Tuning an antibody against a Drancourtella carrier domain

The target is a carrier domain-containing protein from Drancourtella sp. An12, possibly just one domain of it: MVFMTVQEAKEDIIQSIIKITETEAEVTENTEVVHGLGLASMEVFMLLGELEDIYGIDLSPKMVEHVKTVGELCNIIIDRLRG

The starting binder is an antibody Fv, made of VH and VL: VH: QVQLQESGPGLVAPSQSLSITCTVSGFSLTNYIVNWVRQPPGKGLEWLGMIIDEEETRYNSALKSRLSISKDNSKSQVFLKMNSLHTDDTARYYCARQDTYIMDYWGQGTTVTVSS VL: DIVLTQSPASLSASVGETVTITCRASGNLEEDLAWYQQKQGKSPQLLVYYADSLADGVPSRFSGSGSGTQYSLKINSLQPDDFGSYYCQHHDGWATFGGGTKLEIK

Co-folded model of the target and the binder:
């Protein structure tokens, strides 16, 4: 994946989250991943797995342990894309 | 309160099939992954597989050809089937709930003996 | 497939001692490692996840550590209730277990 800017990457990740979860909720960087998207434990597991596949990265469960917001999740994915 | 309970046949002959049912309460199978794990007498834990949803399962690669895991969300039941049993399949069989990646609640297990 | 090798396979210790149990992986786990305790005749119980996070209700004398391919569970000031078997597990969505370590009272 090649992105021109961090903001372009965040927008792409947010659209992927919308597609994967099929949410009708508005999704922004401040949206809470679990509660704002209404995700059960199984759906969180599936979301993280799909994001790994889309972006070709490994998301360690430990890396995402403390993530609350979509913005925080985006930052982790972007950091993995750069490393 | 989260509970899981395994129910199986106890004694099974070699070459037959094993069927075990995990009945859960205190949570919905539409929200949580369930794993199957076994433990031969005096030995360690061996992961068998998990059911993520009705169409997505994962299996221990060494046992994959003999295993089938399914569930009925409306009955709160998860099913394990293992074909072509050997005496080495004698074990205590557990089901365990998975919270994202970790097995936080386990059943008491049910012992299955494979013997002539 | 990742293989987890626990050591020692068994060990004897006295109440009040500190022990360390290790889990070595054939590949990088990225700290996705759990520890389970199994007391004789009982089901396993989660102790540690993400290599170093204690599960709810676990006494602080238990601690996990490690990174990459090397992980440890340390039990400070052993209590009688701590004797049993301990298993590491890679929790990356494929749930591989180590072979176990039996901790016996001396």
């Amino acid at each position: 994946m090649v992105f021109m800017t961090v903001q372009e990457a965040k927008e792409d990740i947010i659209q992927s989250i919308i597609k994967i979860t099929e949410t009708e909720a508005e999704v922004t960087e401040n949206t809470e991943v679990v509660h704002g998207l209404g995700l059960a434990s199984m759906e969180v597991f599936m979301l993280l797995g799909e994001l790994e596949d889309i972006y070709g990265i490994d998301l360690s469960p430990k890396m995402v342990e403390h993530v609350k917001t979509v913005g925080e999740l985006c930052n982790i994915i972007i950091d993995r894309l750069r490393g | 309160q989260v509970q899981l309970q395994e129910s199986g046949p106890g004694l099974v002959a070699p070459s037959q099939s094993l069927s075990i049912t995990c009945t859960v309460s205190g949570f919905s199978l539409t929200n949580y992954i369930v794993n199957w794990v076994r433990q031969p007498p005096g030995k360690g834990l061996e992961w068998l597989g998990m059911i993520i949803d009705e169409e997505e399962t994962r299996y221990n690669s060494a046992l994959k050809s003999r295993l089938s895991i399914s569930k009925d969300n409306s009955k709160s039941q998860v099913f394990l089937k293992m074909n072509s049993l050997h005496t080495d399949d004698t074990a205590r069989y557990y089901c365990a709930r998975q919270d994202t990646y970790i097995m936080d609640y386990w059943g008491q297990g049910t012992t299955v003996t494979v013997s002539s | 497939d990742i293989v987890l090798t626990q050591s020692p396979a068994s060990l004897s210790a006295s109440v009040g001692e500190t022990v360390t149990i290790t889990c070595r992986a054939s590949g990088n786990l990225e700290e996705d490692l759990a520890w389970y305790q199994q007391k004789q005749g009982k089901s396993p119980q989660l102790l540690v996840y993400y290599a170093d996070s204690l599960a709810d209700g676990v006494p602080s004398r238990f601690s996990g550590s490690g990174s990459g391919t090397q992980y440890s569970l340390k039990i400070n000031s052993l209590q009688p209730d701590d004797f049993g078997s301990y298993y590491c597990q890679h929790h990356d969505g494929w749930a591989t277990f180590g072979g176990g370590t039996k901790l016996e009272i001396k």

Every structure and binding outcome here is computed, not measured. Numbering runs sequentially along each chain. Binder residues carry a VH or VL label, and unlabelled residues belong to the target.

VH covers a largely hydrophobic helical patch. VH N31, VH Y32, VH D99 and VH T100 gather around A40, S41 and M42, supplying packing and hydrogen bonds. VH I33, VH I52, VH R58 and VH Y101 surround F45. VL takes the more polar stretch from D58 to E65, where VL Y50 lies against P61, K62 and E65, and VL D52 forms a salt bridge with K62. VL E30 sits near the like-charged D58. Each mutant is compared with the baseline, the best design so far.

1. The predicted effect of VH Y101W on binding is negative. The tyrosine nestles among F45, L48 and P61, whereas the mutant cannot be placed reliably on the target. Tryptophan's larger ring may not fit that space. The starting design remains the baseline.

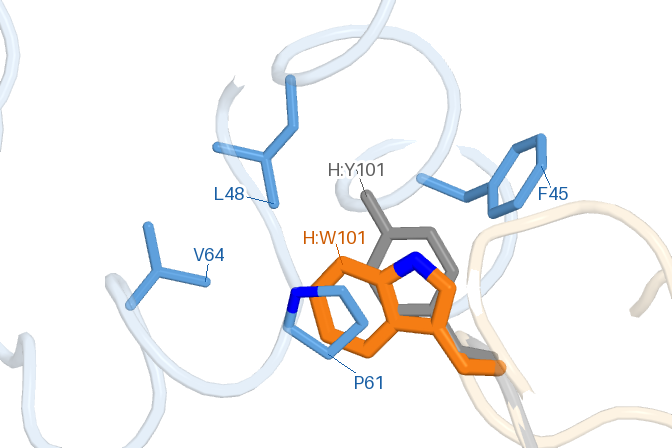
VH Y101W near F45, L48, P61 and V64, with the old side chain in gray, the new one in orange and target residues in blue. The close-ups each come from a single predicted structure, whose polar contacts are dashed; the text goes by what most predictions agree on, which may be fewer bonds.

2. With VH N31D and VL D32N, the binder is predicted to hold the target more tightly. VH D31 keeps the contact with A40 and the backbone hydrogen bond to M42, and adds another to the backbone of S41. VL N32 still touches P61 and bonds to the K62 backbone, but trades packing on S60 for K62. Firmer backbone pairing or the loss of a charge beside P61 could help, though neither mutation is tested alone. Both enter the baseline.

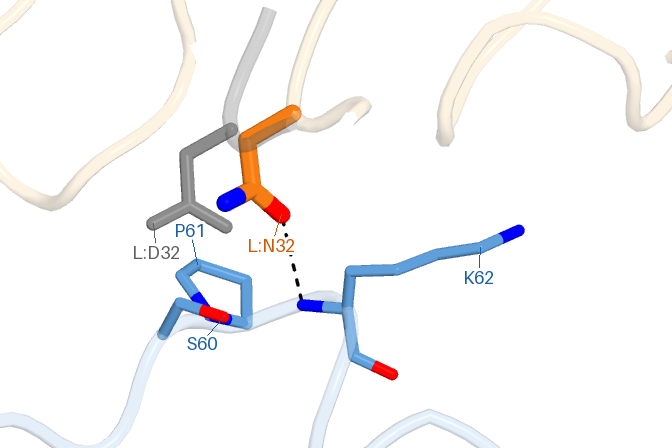
VL D32N beside target S60, P61 and K62.

3. VL Y50P and VL G93P in the binding loops have a roughly neutral influence on modelled binding. VL P50 still meets P61 and K62 but gives up the E65 contact and the hydrogen bond to K62. VL P93, like the glycine, only grazes F45. Elsewhere, VH M50 replaces VH I52 and VH R58 against F45, VH Y101 leaves L48, and VL E30 approaches D58. These shifts do not clearly explain the even result, and neither mutation is kept.

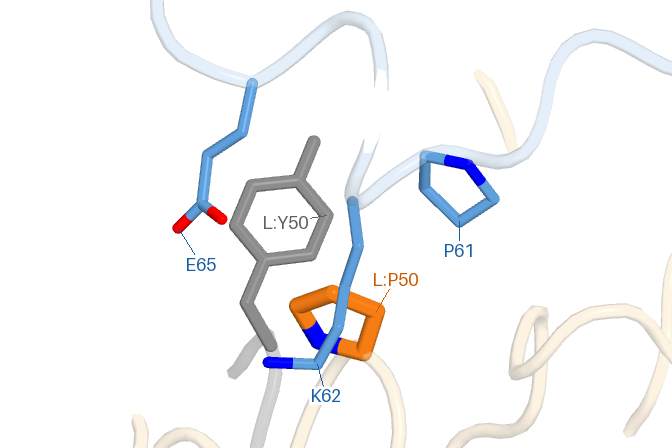
VL Y50P with target P61, K62 and E65.

4. VH I52L with VH Y101V is worth a look, because it greatly impairs predicted binding. In the baseline, the isoleucine touches M42, F45 and M46, and the tyrosine spans F45, L48 and P61. No dependable pose emerges for the mutant. Valine probably lacks the ring's reach, and leucine branches differently from isoleucine, so either could spoil the fit. Both are dropped.

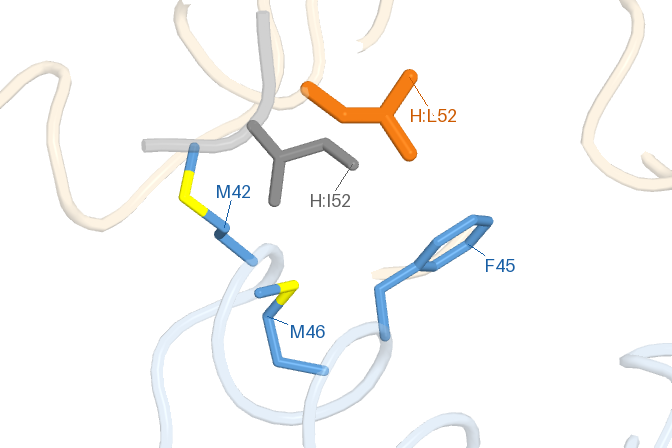
VH I52L beside target M42, F45 and M46.

5. The computed effect of VH Y32W and VH D99L on binding is strongly negative. Both original residues engage S41, the tyrosine by packing and the aspartate by a hydrogen bond. The mutant's placement is uncertain, but leucine's side chain cannot make that bond, and tryptophan may crowd the small serine. The baseline stands.

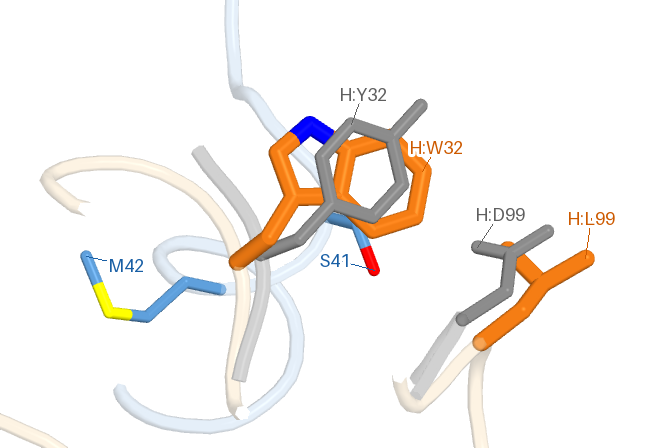
VH Y32W and VH D99L laid onto the earlier design's pose, near target S41 and M42.

6. As for VH T100I, this mutant is expected to bind more tightly. The backbone hydrogen bond to S41 survives, and isoleucine adds packing against S41, V44 and F45. A larger, nonpolar side chain seems to suit this greasy surface, even though VH I52 loses touch with M42 and VL N32 stops packing against K62. The mutation is carried forward.

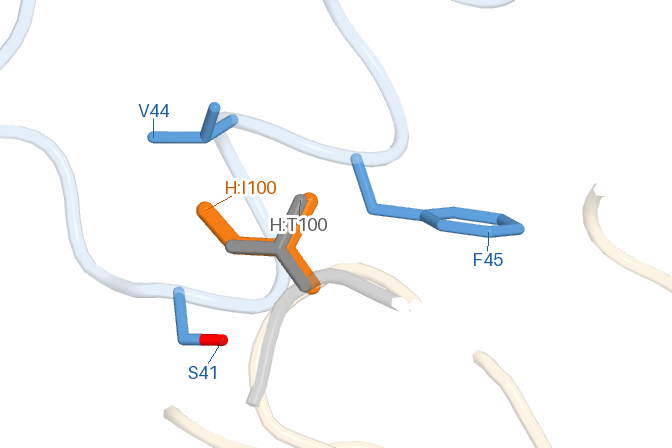
VH T100I with target S41, V44 and F45.

7. Placing VH L29P and VL E30T in the binding loops favors modelled binding. VH P29 only brushes M42, as the leucine does. VL T30 keeps the glutamate's contact with S60, adds a backbone hydrogen bond to it and rests against D58. A short, neutral residue plausibly suits that acidic neighbor, though the proline may contribute too. Meanwhile, VH M50 takes over at F45 from VH I52 and VH R58, VH I52 regains M42, VH I100 loses its S41 packing, and VL S53 bonds to K62. This mutant becomes the baseline.

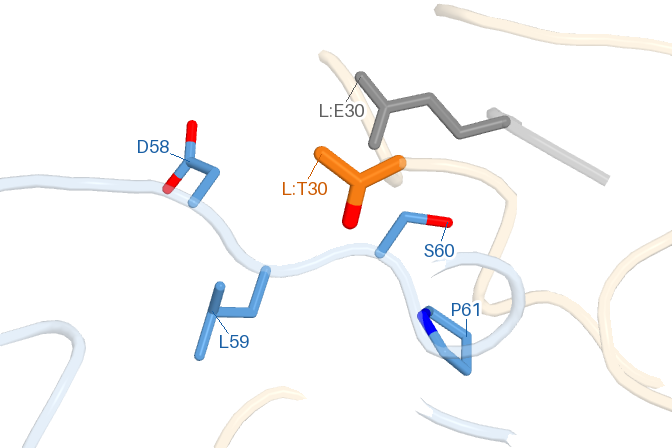
VL E30T alongside target D58, L59, S60 and P61.

8. VH Y32P deserves a look, because it sharply weakens predicted binding. The tyrosine leans on S41, and with proline the model finds no trustworthy pose. Proline removes the aromatic ring and constrains the backbone, which may disturb the hydrogen bonds of neighboring VH D31. It is not kept.

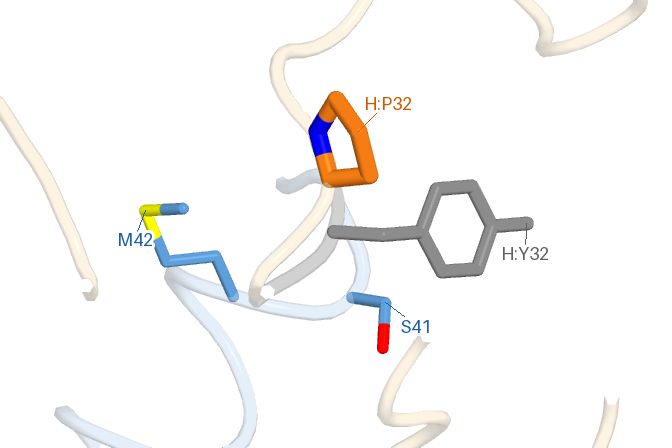
VH Y32P laid onto the earlier design's pose, with target S41 and M42.

9. The effect of VH R58I and VL N32L on binding is predicted to be strongly negative. The arginine only skims F45 and M46, and its replacement makes no lasting contact. VL L32 touches P61 just as the asparagine does. The contacts do not explain so large a drop, and the baseline is unchanged.

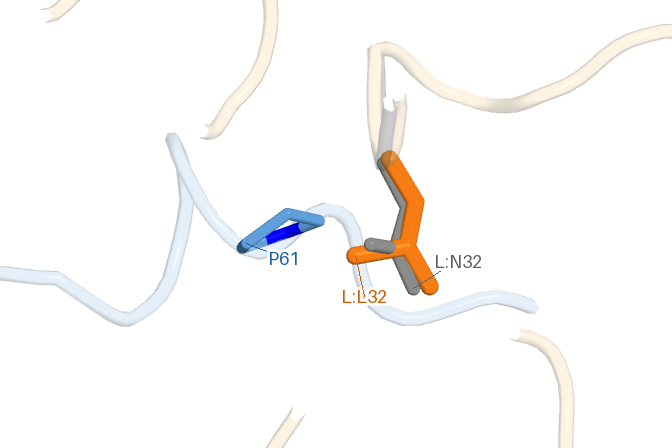
VL N32L next to target P61.

10. With VH E56D and VH D99E, the binder is expected to bind about as well as the baseline. Either acid at VH position 56 hardly reaches M46, and VH E99 preserves the hydrogen bond to S41. That bond appears to tolerate an extra carbon in the side chain. Neither mutation is adopted.

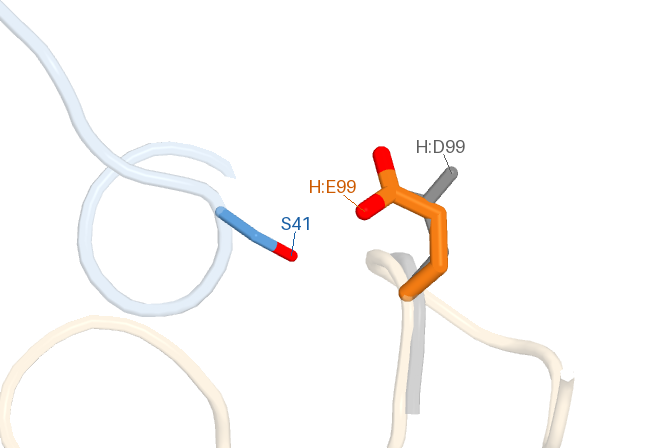
VH D99E next to target S41.

11. VH R58G and VL S53R within the binding region disfavor computed binding. Glycine loses the arginine's faint contacts with F45 and M46. VL R53 gains a salt bridge to E65, but replaces the serine's hydrogen bond to K62 with a positive charge beside that lysine. VL E31 picks up K62, while VH M50 loses F45 and VL Y50 loses E65. Repulsion and lost packing may outweigh the new bridge, and both mutations are discarded.

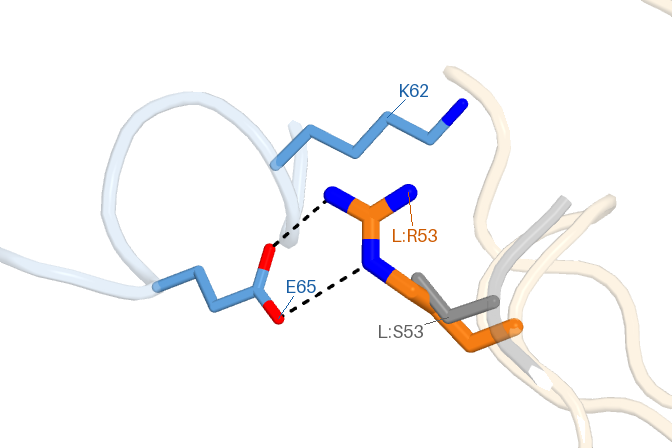
VL S53R with target K62 and E65.

12. VH R58D with VL E31S merits a look, because it severely impairs modelled binding. Both original residues are peripheral, the arginine grazing F45 and M46 and the glutamate grazing S60 and P61. The mutant has no reliable pose, and such light contacts leave the loss unexplained. The baseline holds.

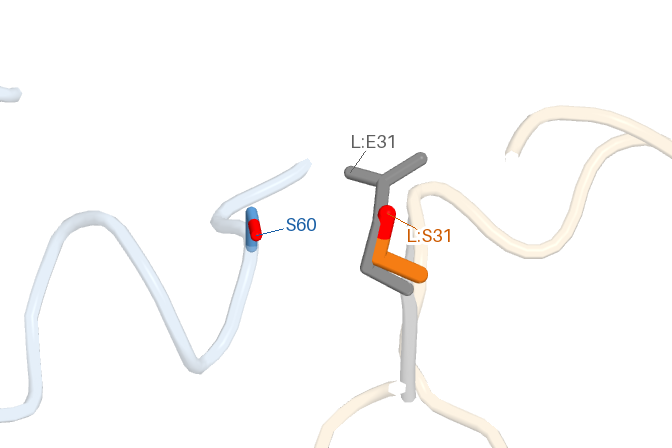
VL E31S laid onto the earlier design's pose, near target S60.

13. The predicted effect of VH D31T on binding is neutral. Threonine retains the packing on A40 and both backbone hydrogen bonds, to S41 and M42. This suggests that the position works largely through its main chain. The baseline keeps aspartate.

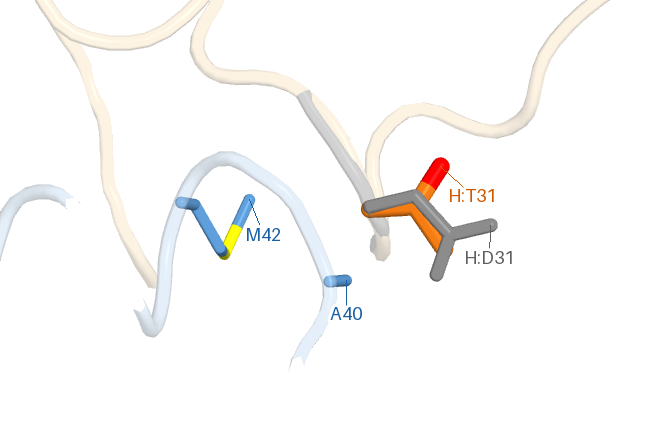
VH D31T beside target A40 and M42.

14. Turning to VL E31H, the mutant is predicted to bind more loosely. Glutamate lightly touches S60 and P61, and histidine only brushes P61. Those contacts explain little, although losing a negative charge in the neighborhood of K62 could matter. The glutamate stays.

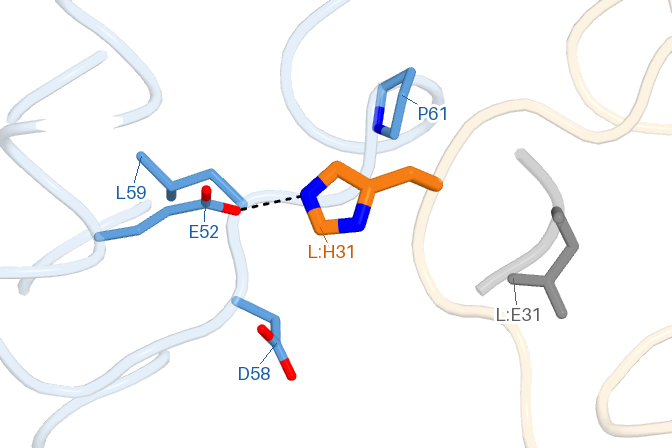
VL E31H, with the old binder laid onto the new pose, near target E52, D58, L59 and P61.

15. VH E56M is worth a look, because it leaves computed binding about where it is. Methionine turns a glancing touch on M46 into real packing, while VL Y50 loses its packing against K62. The two changes may offset each other, and the mutation is not retained.

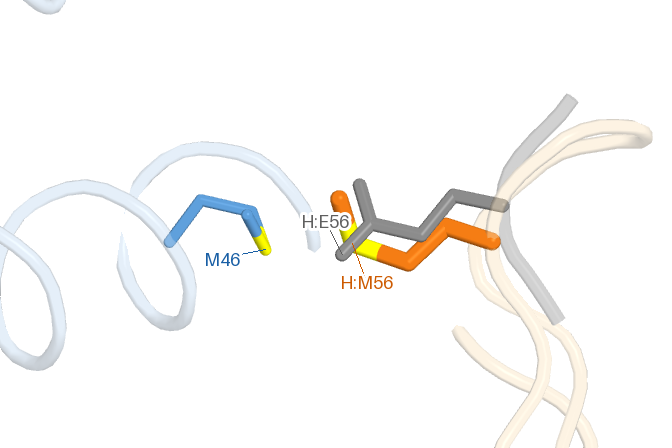
VH E56M next to target M46.

The best design carries VH L29P, VH N31D, VH T100I, VL E30T and VL D32N. It has a confidently modelled interface and is predicted to bind far better than the start: VH: QVQLQESGPGLVAPSQSLSITCTVSGFSPTDYIVNWVRQPPGKGLEWLGMIIDEEETRYNSALKSRLSISKDNSKSQVFLKMNSLHTDDTARYYCARQDIYIMDYWGQGTTVTVSS VL: DIVLTQSPASLSASVGETVTITCRASGNLTENLAWYQQKQGKSPQLLVYYADSLADGVPSRFSGSGSGTQYSLKINSLQPDDFGSYYCQHHDGWATFGGGTKLEIK

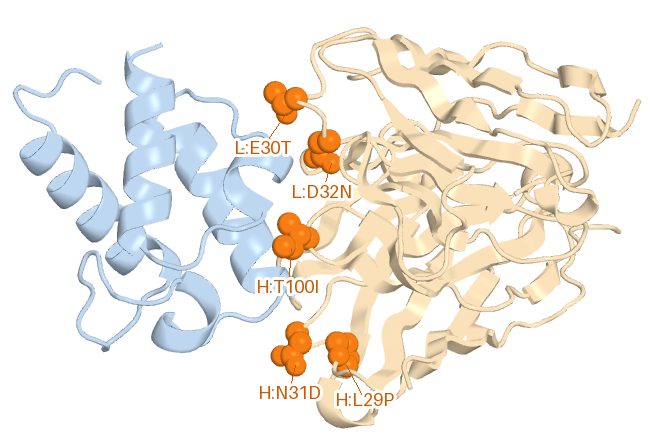
The final complex, with the target in pale blue, the binder in pale orange and side chains that differ from the start as orange spheres.

Around S41 to M46, the predictions favor hydrogen bonds backed by well-fitted hydrophobic packing. VH position 31 pairs with the target backbone as either aspartate or threonine, VH position 99 bonds to S41 as either acid, and VH Y32 packs alongside. VH I100 against V44 is the only gain traced to a single mutation. VH I33, VH M50, VH I52, VH Y101 and VL H91 together cover M42, F45 and M46.

From D58 to E65, the predictions favor neutral polar residues at VL T30 and VL N32, though each arrives with a partner mutation. VL Y50 supplies packing, while acidic VL D52 and small, polar VL S53 engage K62.

They disfavor proline at VH position 32, tryptophan at VH position 101 and histidine at VL position 31. Paired mutations also caution against shrinking VH Y101, putting leucine at VH position 99 or VL position 32, and adding positive charge beside K62. Every mutant that replaces VH R58 fares worse, always alongside a second mutation, so even a residue with little target contact may be worth keeping.